Substitutions in a minibinder against flavodoxin

The target is a flavodoxin from Pseudomonadota.

Target sequence: MSTAIILGTARNGGNTHQLALRVAQHIAPAGSARLFDLADYDIDAYDYKHHNSDDDFLPLMDEIIGYDHIVLASPIYWYSPSSVMKVFLDRWSDLLTIEKEMGRRLRQKSGAVISTGANAELTPCFEDIFRLTYEYLGMSYKGMLYCACDEEIQLDLHHSAIDQFTRNFHADGTTGRVLLAADCV

Starting binder sequence: MKILKKITIFLPPKKKNSNKPPKSIAIGIEAKKSEDGSKPYPSKYLFDTNGDGKIDLIKDFSPEEDKDLITDEDIEEAKKEYQEELKKR

A model of the two together, with the target as the first chain:
């Protein structure tokens, strides 16, 4: 049982990055979740002629397809995913065309969303982009964790929401309980 | 009371045919005063935001009464472990 968290943000070490790390740490058992940062991958915009098919998109998807749960993590920019996340989502069209076998393997998986933003109120459009994309591909949608924050996220204030969200991804059926060891890895 | 501490190093997978270090790396340090995970507990996240092997950003989520549970020694140990993980790549 394993979870891939794919982070698409304009800011290294920012609020969405911090929230994604906390989620990854709290999915049981320890080490069953892995974070992938789109900033580390050279992924070009979607091309109808597939001239970019040798970039990092397919290698990244080949790694991700080995996980049971896919979690996309993006701040809200203008009601929408970040630009790097949107480019990544657009490239999922390759999974319906030149890589159909990989695309069919998504049907076995669940999908979810992590996000941060300044507003306490959300319109549904941000979540709907992800939910509809997941559902179109036959994936099981598990919901969105949204943490409102001004400049700096206060992760300790979101402990209950994080715990509730991670229950969907525990490999051994743990109820969200986390045991920390003091041993340095 | 027993303090349980955990260090987690977040490294992306090594890209095939690349020796470049990843640009976004983080280390999580968590400390817990009990086995019950129902309460917030102290944590610090250390970031290497440009992939040069050096921590350049630290975020602290420890309640004020627990600011000292994750010590400078814990941070230095985490940095040493990070360097060892980089050498394995």
């Amino acid at each position: 049982m394993s979870t891939a968290i794919i982070l698409g943000t304009a800011r290294n070490g920012g609020n969405t990055h911090q929230l994604a790390l906390r989620v990854a740490q709290h999915i049981a058992p320890a080490g069953s979740a892995r974070l992938f940062d789109l900033a580390d991958y050279d992924i070009d915009a979607y091309d109808y002629k597939h001239h970019n098919s040798d970039d990092d998109f397919l290698p990244l998807m080949d790694e991700i397809i080995g996980y049971d749960h896919i979690v996309l993590a993006s701040p809200i920019y203008w009601y929408s995913p970040s630009s790097v996340m949107k480019v990544f989502l657009d490239r999922w069209s390759d999974l319906l065309t030149i890589e159909k076998e990989m695309g069919r393997r998504l049907r076995q998986k669940s999908g979810a969303v992590i996000s941060t933003g300044a507003n306490a109120e959300l319109t549904p459009c941000f979540e709907d982009i992800f939910r509809l994309t997941y559902e179109y591909l036959g994936m099981s949608y598990k919901g969105m964790l949204y943490c409102a924050c001004d400049e700096e996220i206060q992760l300790d204030l979101h402990h209950s929401a994080i715990d509730q969200f991670t229950r969907n991804f525990h490999a051994d059926g743990t109820t969200g309980r986390v045991l920390l060891a003091a041993d340095c890895v | 009371m027993k303090i349980l501490k955990k260090i987690t190093i977040f490294l992306p997978p090594k890209k095939k045919n690349s020796n470049k270090p990843p640009k976004s790396i983080a280390i999580g340090i968590e400390a817990k005063k009990s086995e019950d995970g129902s309460k917030p507990y102290p944590s610090k996240y250390l970031f290497d935001t440009n992939g040069d092997g050096k921590i350049d950003l630290i975020k602290d989520f420890s309640p004020e009464e627990d600011k000292d549970l994750i010590t400078d020694e814990d941070i230095e140990e985490a940095k040493k472990e990070y360097q060892e993980e980089l050498k394995k790549r």

None of these binders has been made or assayed, so every structure and every effect on binding is a prediction.

The first candidate carries D36N, and it is predicted to bind about as tightly as the starting design. Binder position 36 lies in a loop, where neither the aspartate nor the asparagine keeps a contact with the target, so its charge appears to matter little. The starting design remains the current lead.

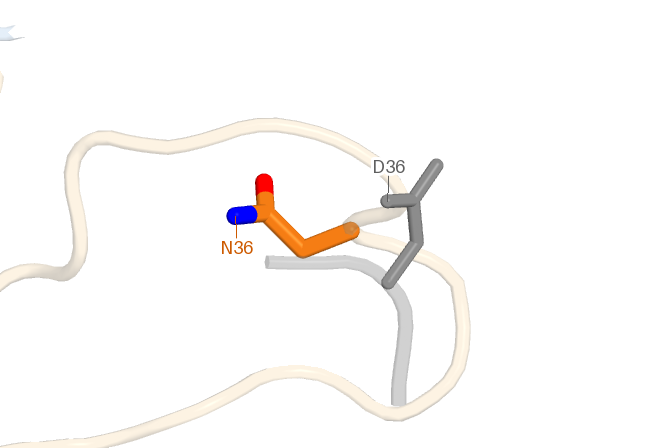
D36N, with the old binder laid onto the new pose, the old side chain in gray and the new one in orange; target residues, blue in other close-ups, are too distant to be drawn. Each close-up shows one of several predicted models, with close polar atoms joined by dashes; a bond that most other predictions lack is treated as absent in the text.

For S24P+E81L, the prediction is a large setback. In the current lead, loop residue S24 rests against target D37, while helix residue E81 only grazes target C184. The candidate cannot be placed reliably on the target, so there are no new contacts to interpret. Proline may restrict the loop unfavorably, but neither substitution is examined alone. Both are dropped.

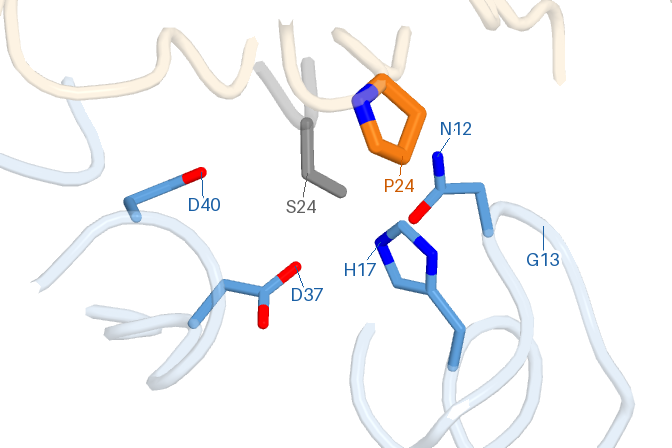
S24P, with target N12, G13, H17, D37 and D40.

Here E30Q keeps predicted binding steady. On the binder's second strand, E30 forms a salt bridge with target R22, hydrogen bonds to target H26 and lies against target Q25. Glutamine retains only the Q25 contact, while a salt bridge appears between binder K20 and target D42. Either the glutamate's polar contacts contribute little or the new pair offsets their loss. E30 stays.

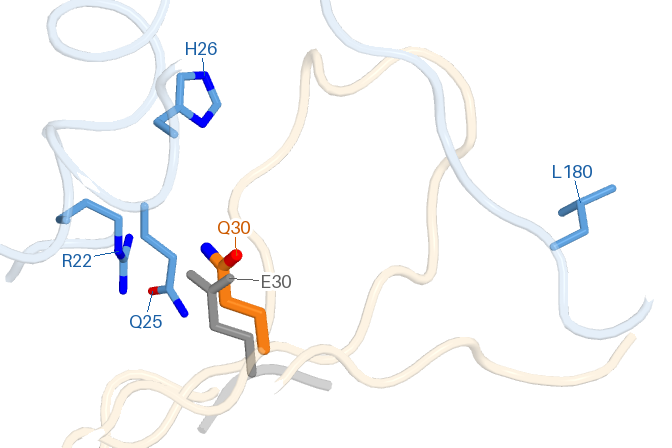
E30Q, with target R22, Q25, H26 and L180.

G28I makes predicted binding stronger. Glycine, also on the second strand, has no side chain and hardly reaches target Q25, whereas isoleucine packs against both L21 and Q25 on a target helix. A branched hydrophobic residue suits a strand, and the gain probably comes from covering more of the helix's nonpolar surface. Nearby hydrogen bonds rearrange: binder E30 switches from target H26 to Q25, and binder Y45 loses those to target Q25 and the R22 backbone. This candidate becomes the current lead.

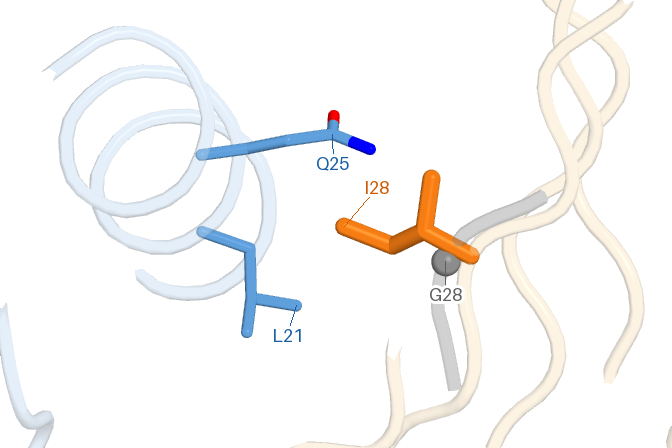
G28I, with target L21 and Q25.

In terms of predicted binding, F47L+E81K is a step backward from the current lead. From the binder's third strand, F47 fits against target G13, H17, Q18 and L21, but the smaller leucine only brushes G13, H17 and L21. Binder position 81 gives up a marginal contact with target A181. Loss of the broad aromatic surface is the likelier cause, although the pairing leaves this unproven. Neither substitution is kept.

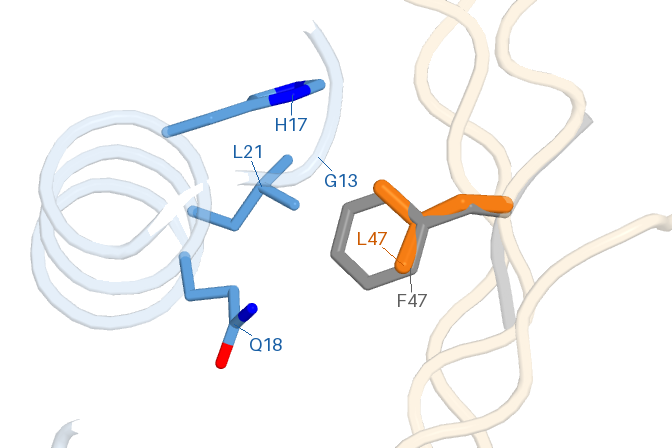
F47L, with target G13, H17, Q18 and L21.

When it comes to P40K, modelled binding gets worse. The binder's loop proline sits against target D156 and H159, while lysine finds no lasting partner, even with that aspartate nearby. The compact, rigid ring probably supplies a fit that a long, flexible side chain cannot reproduce. P40 is retained.

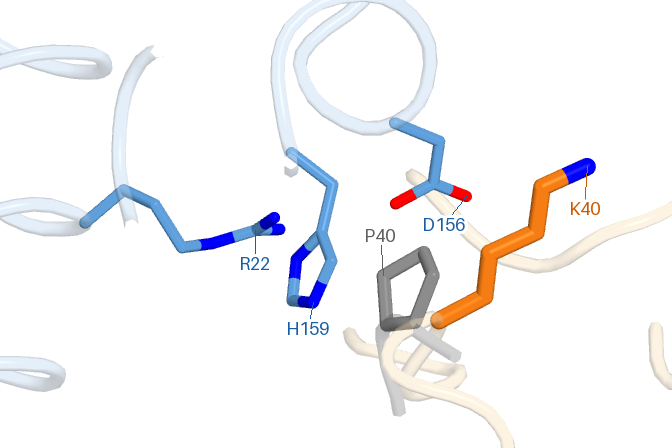
P40K, with target R22, D156 and H159.

The next candidate carries P22V, and it is predicted to bind more loosely than the current lead. Proline and valine both make only glancing contact with target D40, so the contacts do not explain the loss. Proline may help shape this binder loop, and it stays in place.

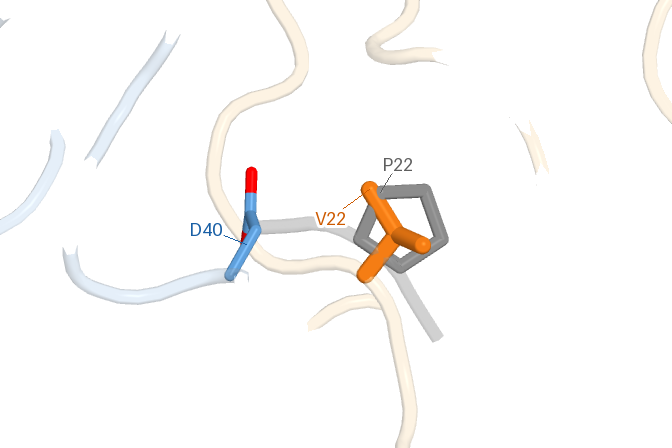
P22V, with target D40.

For I9Y, the computed result is a neutral change. On the binder's first strand, I9 just reaches target L179, and the larger tyrosine makes no persistent contact. Binder Y45 also stops packing against target R22, with no evident net cost. Position 9 seems peripheral to the interface, and the current lead is unchanged.

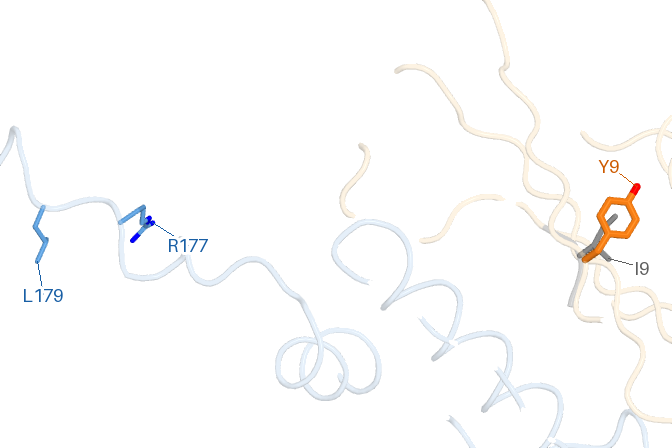
I9Y, with target R177 and L179.

Here K23R+S24Q sharply lowers predicted binding. In this binder loop, the K23 backbone hydrogen bonds to target N12 and D40, while S24 touches target D37 and hydrogen bonds to D40. Arginine adds a salt bridge with target D37. Glutamine loses the bond to D40 but hydrogen bonds to target N12, H17 and D37 and to the backbone of R11 and G13. Elsewhere, packing is lost between binder L57 and target G13, and between binder Y45 and target R22.

A richer set of contacts is therefore no guarantee of improvement. The larger side chains may crowd the site or bury polar groups at a cost their bonds do not repay, though their separate effects are unknown. Both are discarded.

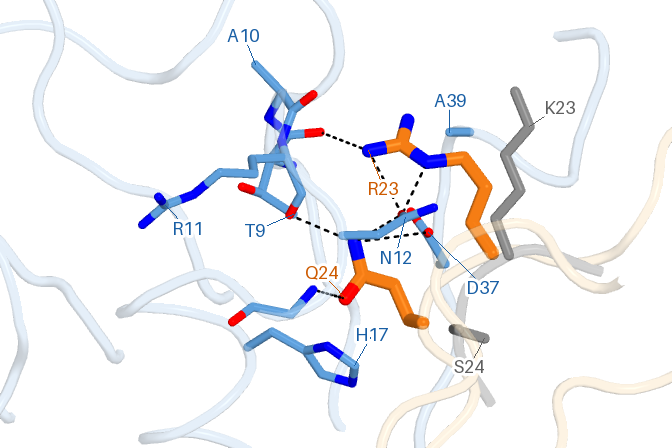
K23R+S24Q, with target residues including R11, N12, G13, H17, D37 and A39.

K6V makes predicted binding much weaker. K6, on the binder's first strand, only skims target A30, and valine has no stable contact. The binder also shifts on the target, which suggests an effect on its overall placement that the local contacts do not account for. The lysine is kept.

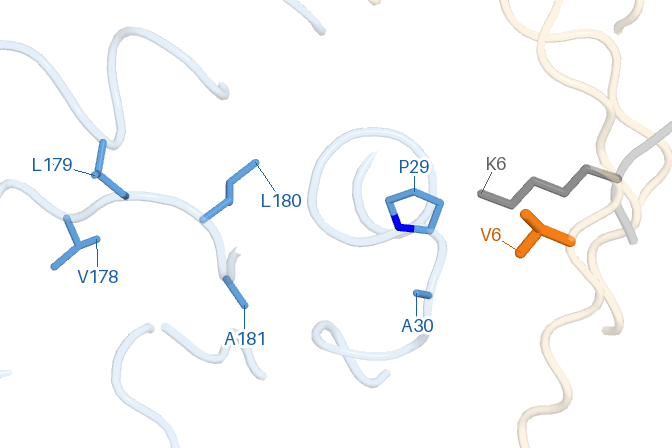
K6V, with target P29, A30 and V178 through A181.

In terms of modelled binding, S24I+P63S is a long step backward. Isoleucine lies against target N12 and H17, giving up the serine's contact with target D37 and its hydrogen bond to D40. In another binder loop, position 63 loses a faint contact with target D156. Proline, glutamine and isoleucine at position 24 have now all accompanied large losses. This suggests a preference for a small polar residue, though each came with a second substitution. The current lead stands.

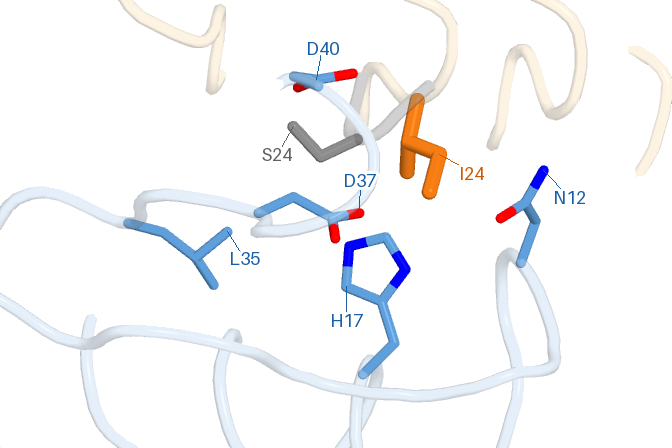
S24I, with target N12, H17, L35, D37 and D40.

With F61Q, predicted binding to the target gets better. In the current lead, this loop phenylalanine packs only against target L155. Glutamine preserves that contact and adds hydrogen bonds to target Q18 and to the backbone of target I153 and L155. Its amide probably satisfies polar groups that the aromatic ring cannot, outweighing the lost packing of binder E30 against target Q25 and binder Y45 against target R22. F61Q joins G28I in the current lead.

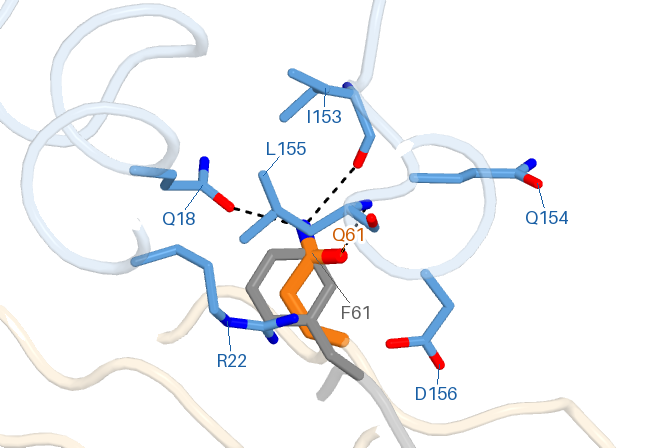
F61Q, with target Q18, R22 and I153 through D156.

The candidate with E35K is expected to bind about as tightly as the current lead. Neither side chain engages the target from this binder loop, which is consistent with the tolerance of a charge reversal. The substitution is not carried forward.

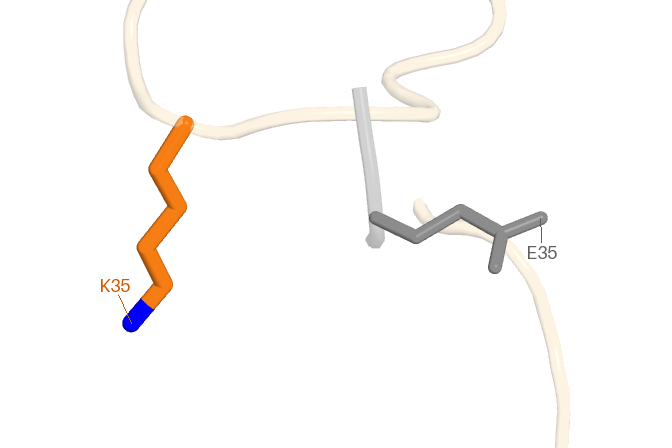
E35K, with the old binder laid onto the new pose and no target residue near enough to be drawn.

For K32P+S38T, the prediction is an improvement. The contacts of these loop residues scarcely change: position 32 still has no regular partner, and threonine, like serine, only grazes target H159. The differences arise nearby. The backbone of binder G37 now hydrogen bonds to target H159, and binder Y41 meets target R22 through packing and a backbone hydrogen bond. Hydrogen bonds from binder E30 to target Q25 and from binder S43 to target R22 are lost.

Proline and threonine both limit backbone freedom, so they may settle the loop in a more useful shape, but neither can be credited alone. Both enter the current lead.

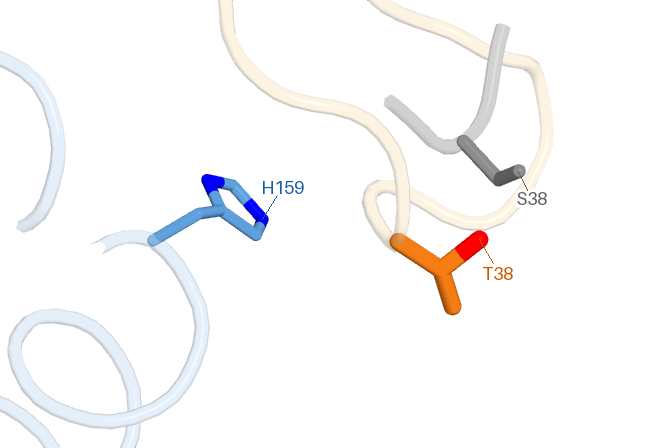
S38T, with target H159.

Here I25N lowers predicted binding. Neither residue at this binder loop position holds a contact with the target. Yet the newly gained contacts of binder G37 and Y41 with target H159 and R22 disappear, while binder E30 regains its bond to target Q25. Isoleucine may support the binder's own fold in a way that polar asparagine cannot. I25 is retained.

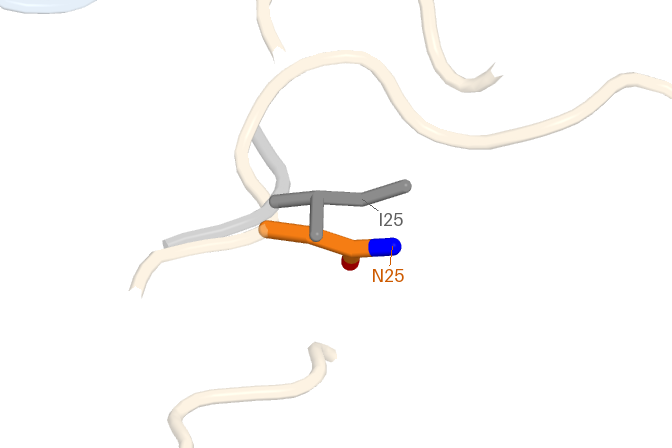
I25N, with no target residue near enough to be drawn.

P12G makes no appreciable difference to predicted binding. Both residues sit at the fringe of target D40, and the neighboring binder P13 now packs against that aspartate. This part of the loop appears to tolerate more flexibility, but the current lead keeps its proline.

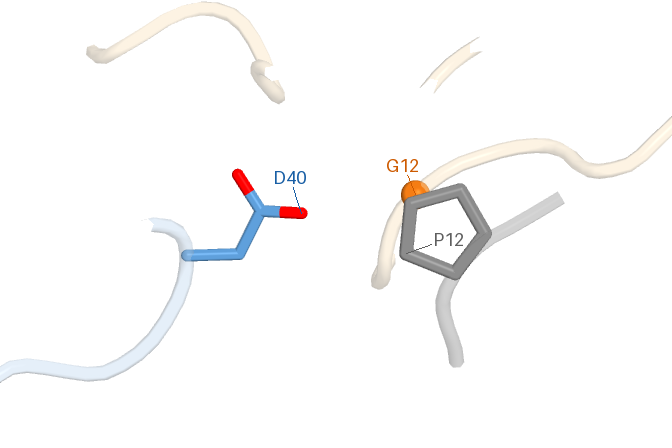
P12G, with target D40.

The best design overall carries G28I+K32P+S38T+F61Q. It is predicted to bind far better than the starting design, and its interface is modelled with confidence.

Final binder sequence: MKILKKITIFLPPKKKNSNKPPKSIAIIIEAPKSEDGTKPYPSKYLFDTNGDGKIDLIKDQSPEEDKDLITDEDIEEAKKEYQEELKKR

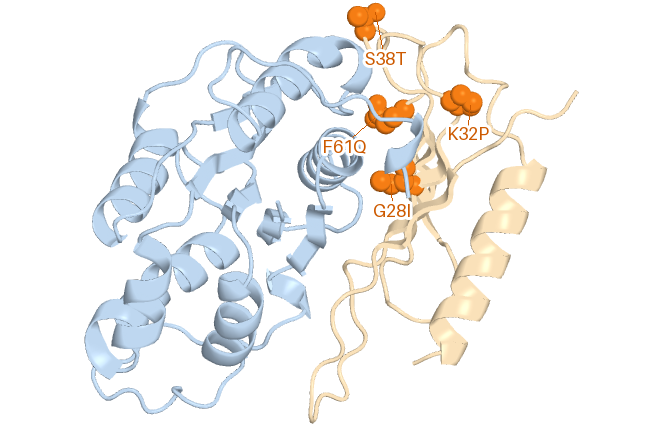
The final complex, with the target in pale blue, the binder in pale orange and the side chains that differ from the start as orange spheres.

The predictions favor a binder that covers the target helix around Q18, L21 and Q25 with hydrophobic and aromatic strand residues. Binder F10, A26, I28, Y45 and F47 all converge on target L21. Position 28 does better with isoleucine than glycine, and position 47 probably needs its aromatic bulk. At the edge of this patch, binder position 61 favors an amide that can hydrogen bond to target Q18 and the backbone of I153 and L155. Binder K15, K20 and K59 pair with target D56, D42 and E152, respectively, although no candidate probes their importance.

In the binder's loops, the predictions favor a small polar residue at position 24 beside target D37 and D40, proline at position 40 against target D156 and H159, and P32 together with T38. They argue against bulky residues or proline at position 24, with the caveat that these appear only in paired substitutions. They also argue against treating binder K6, P22 and I25 as free positions, since the replacement tried at each weakens predicted binding even though these residues hardly touch the target.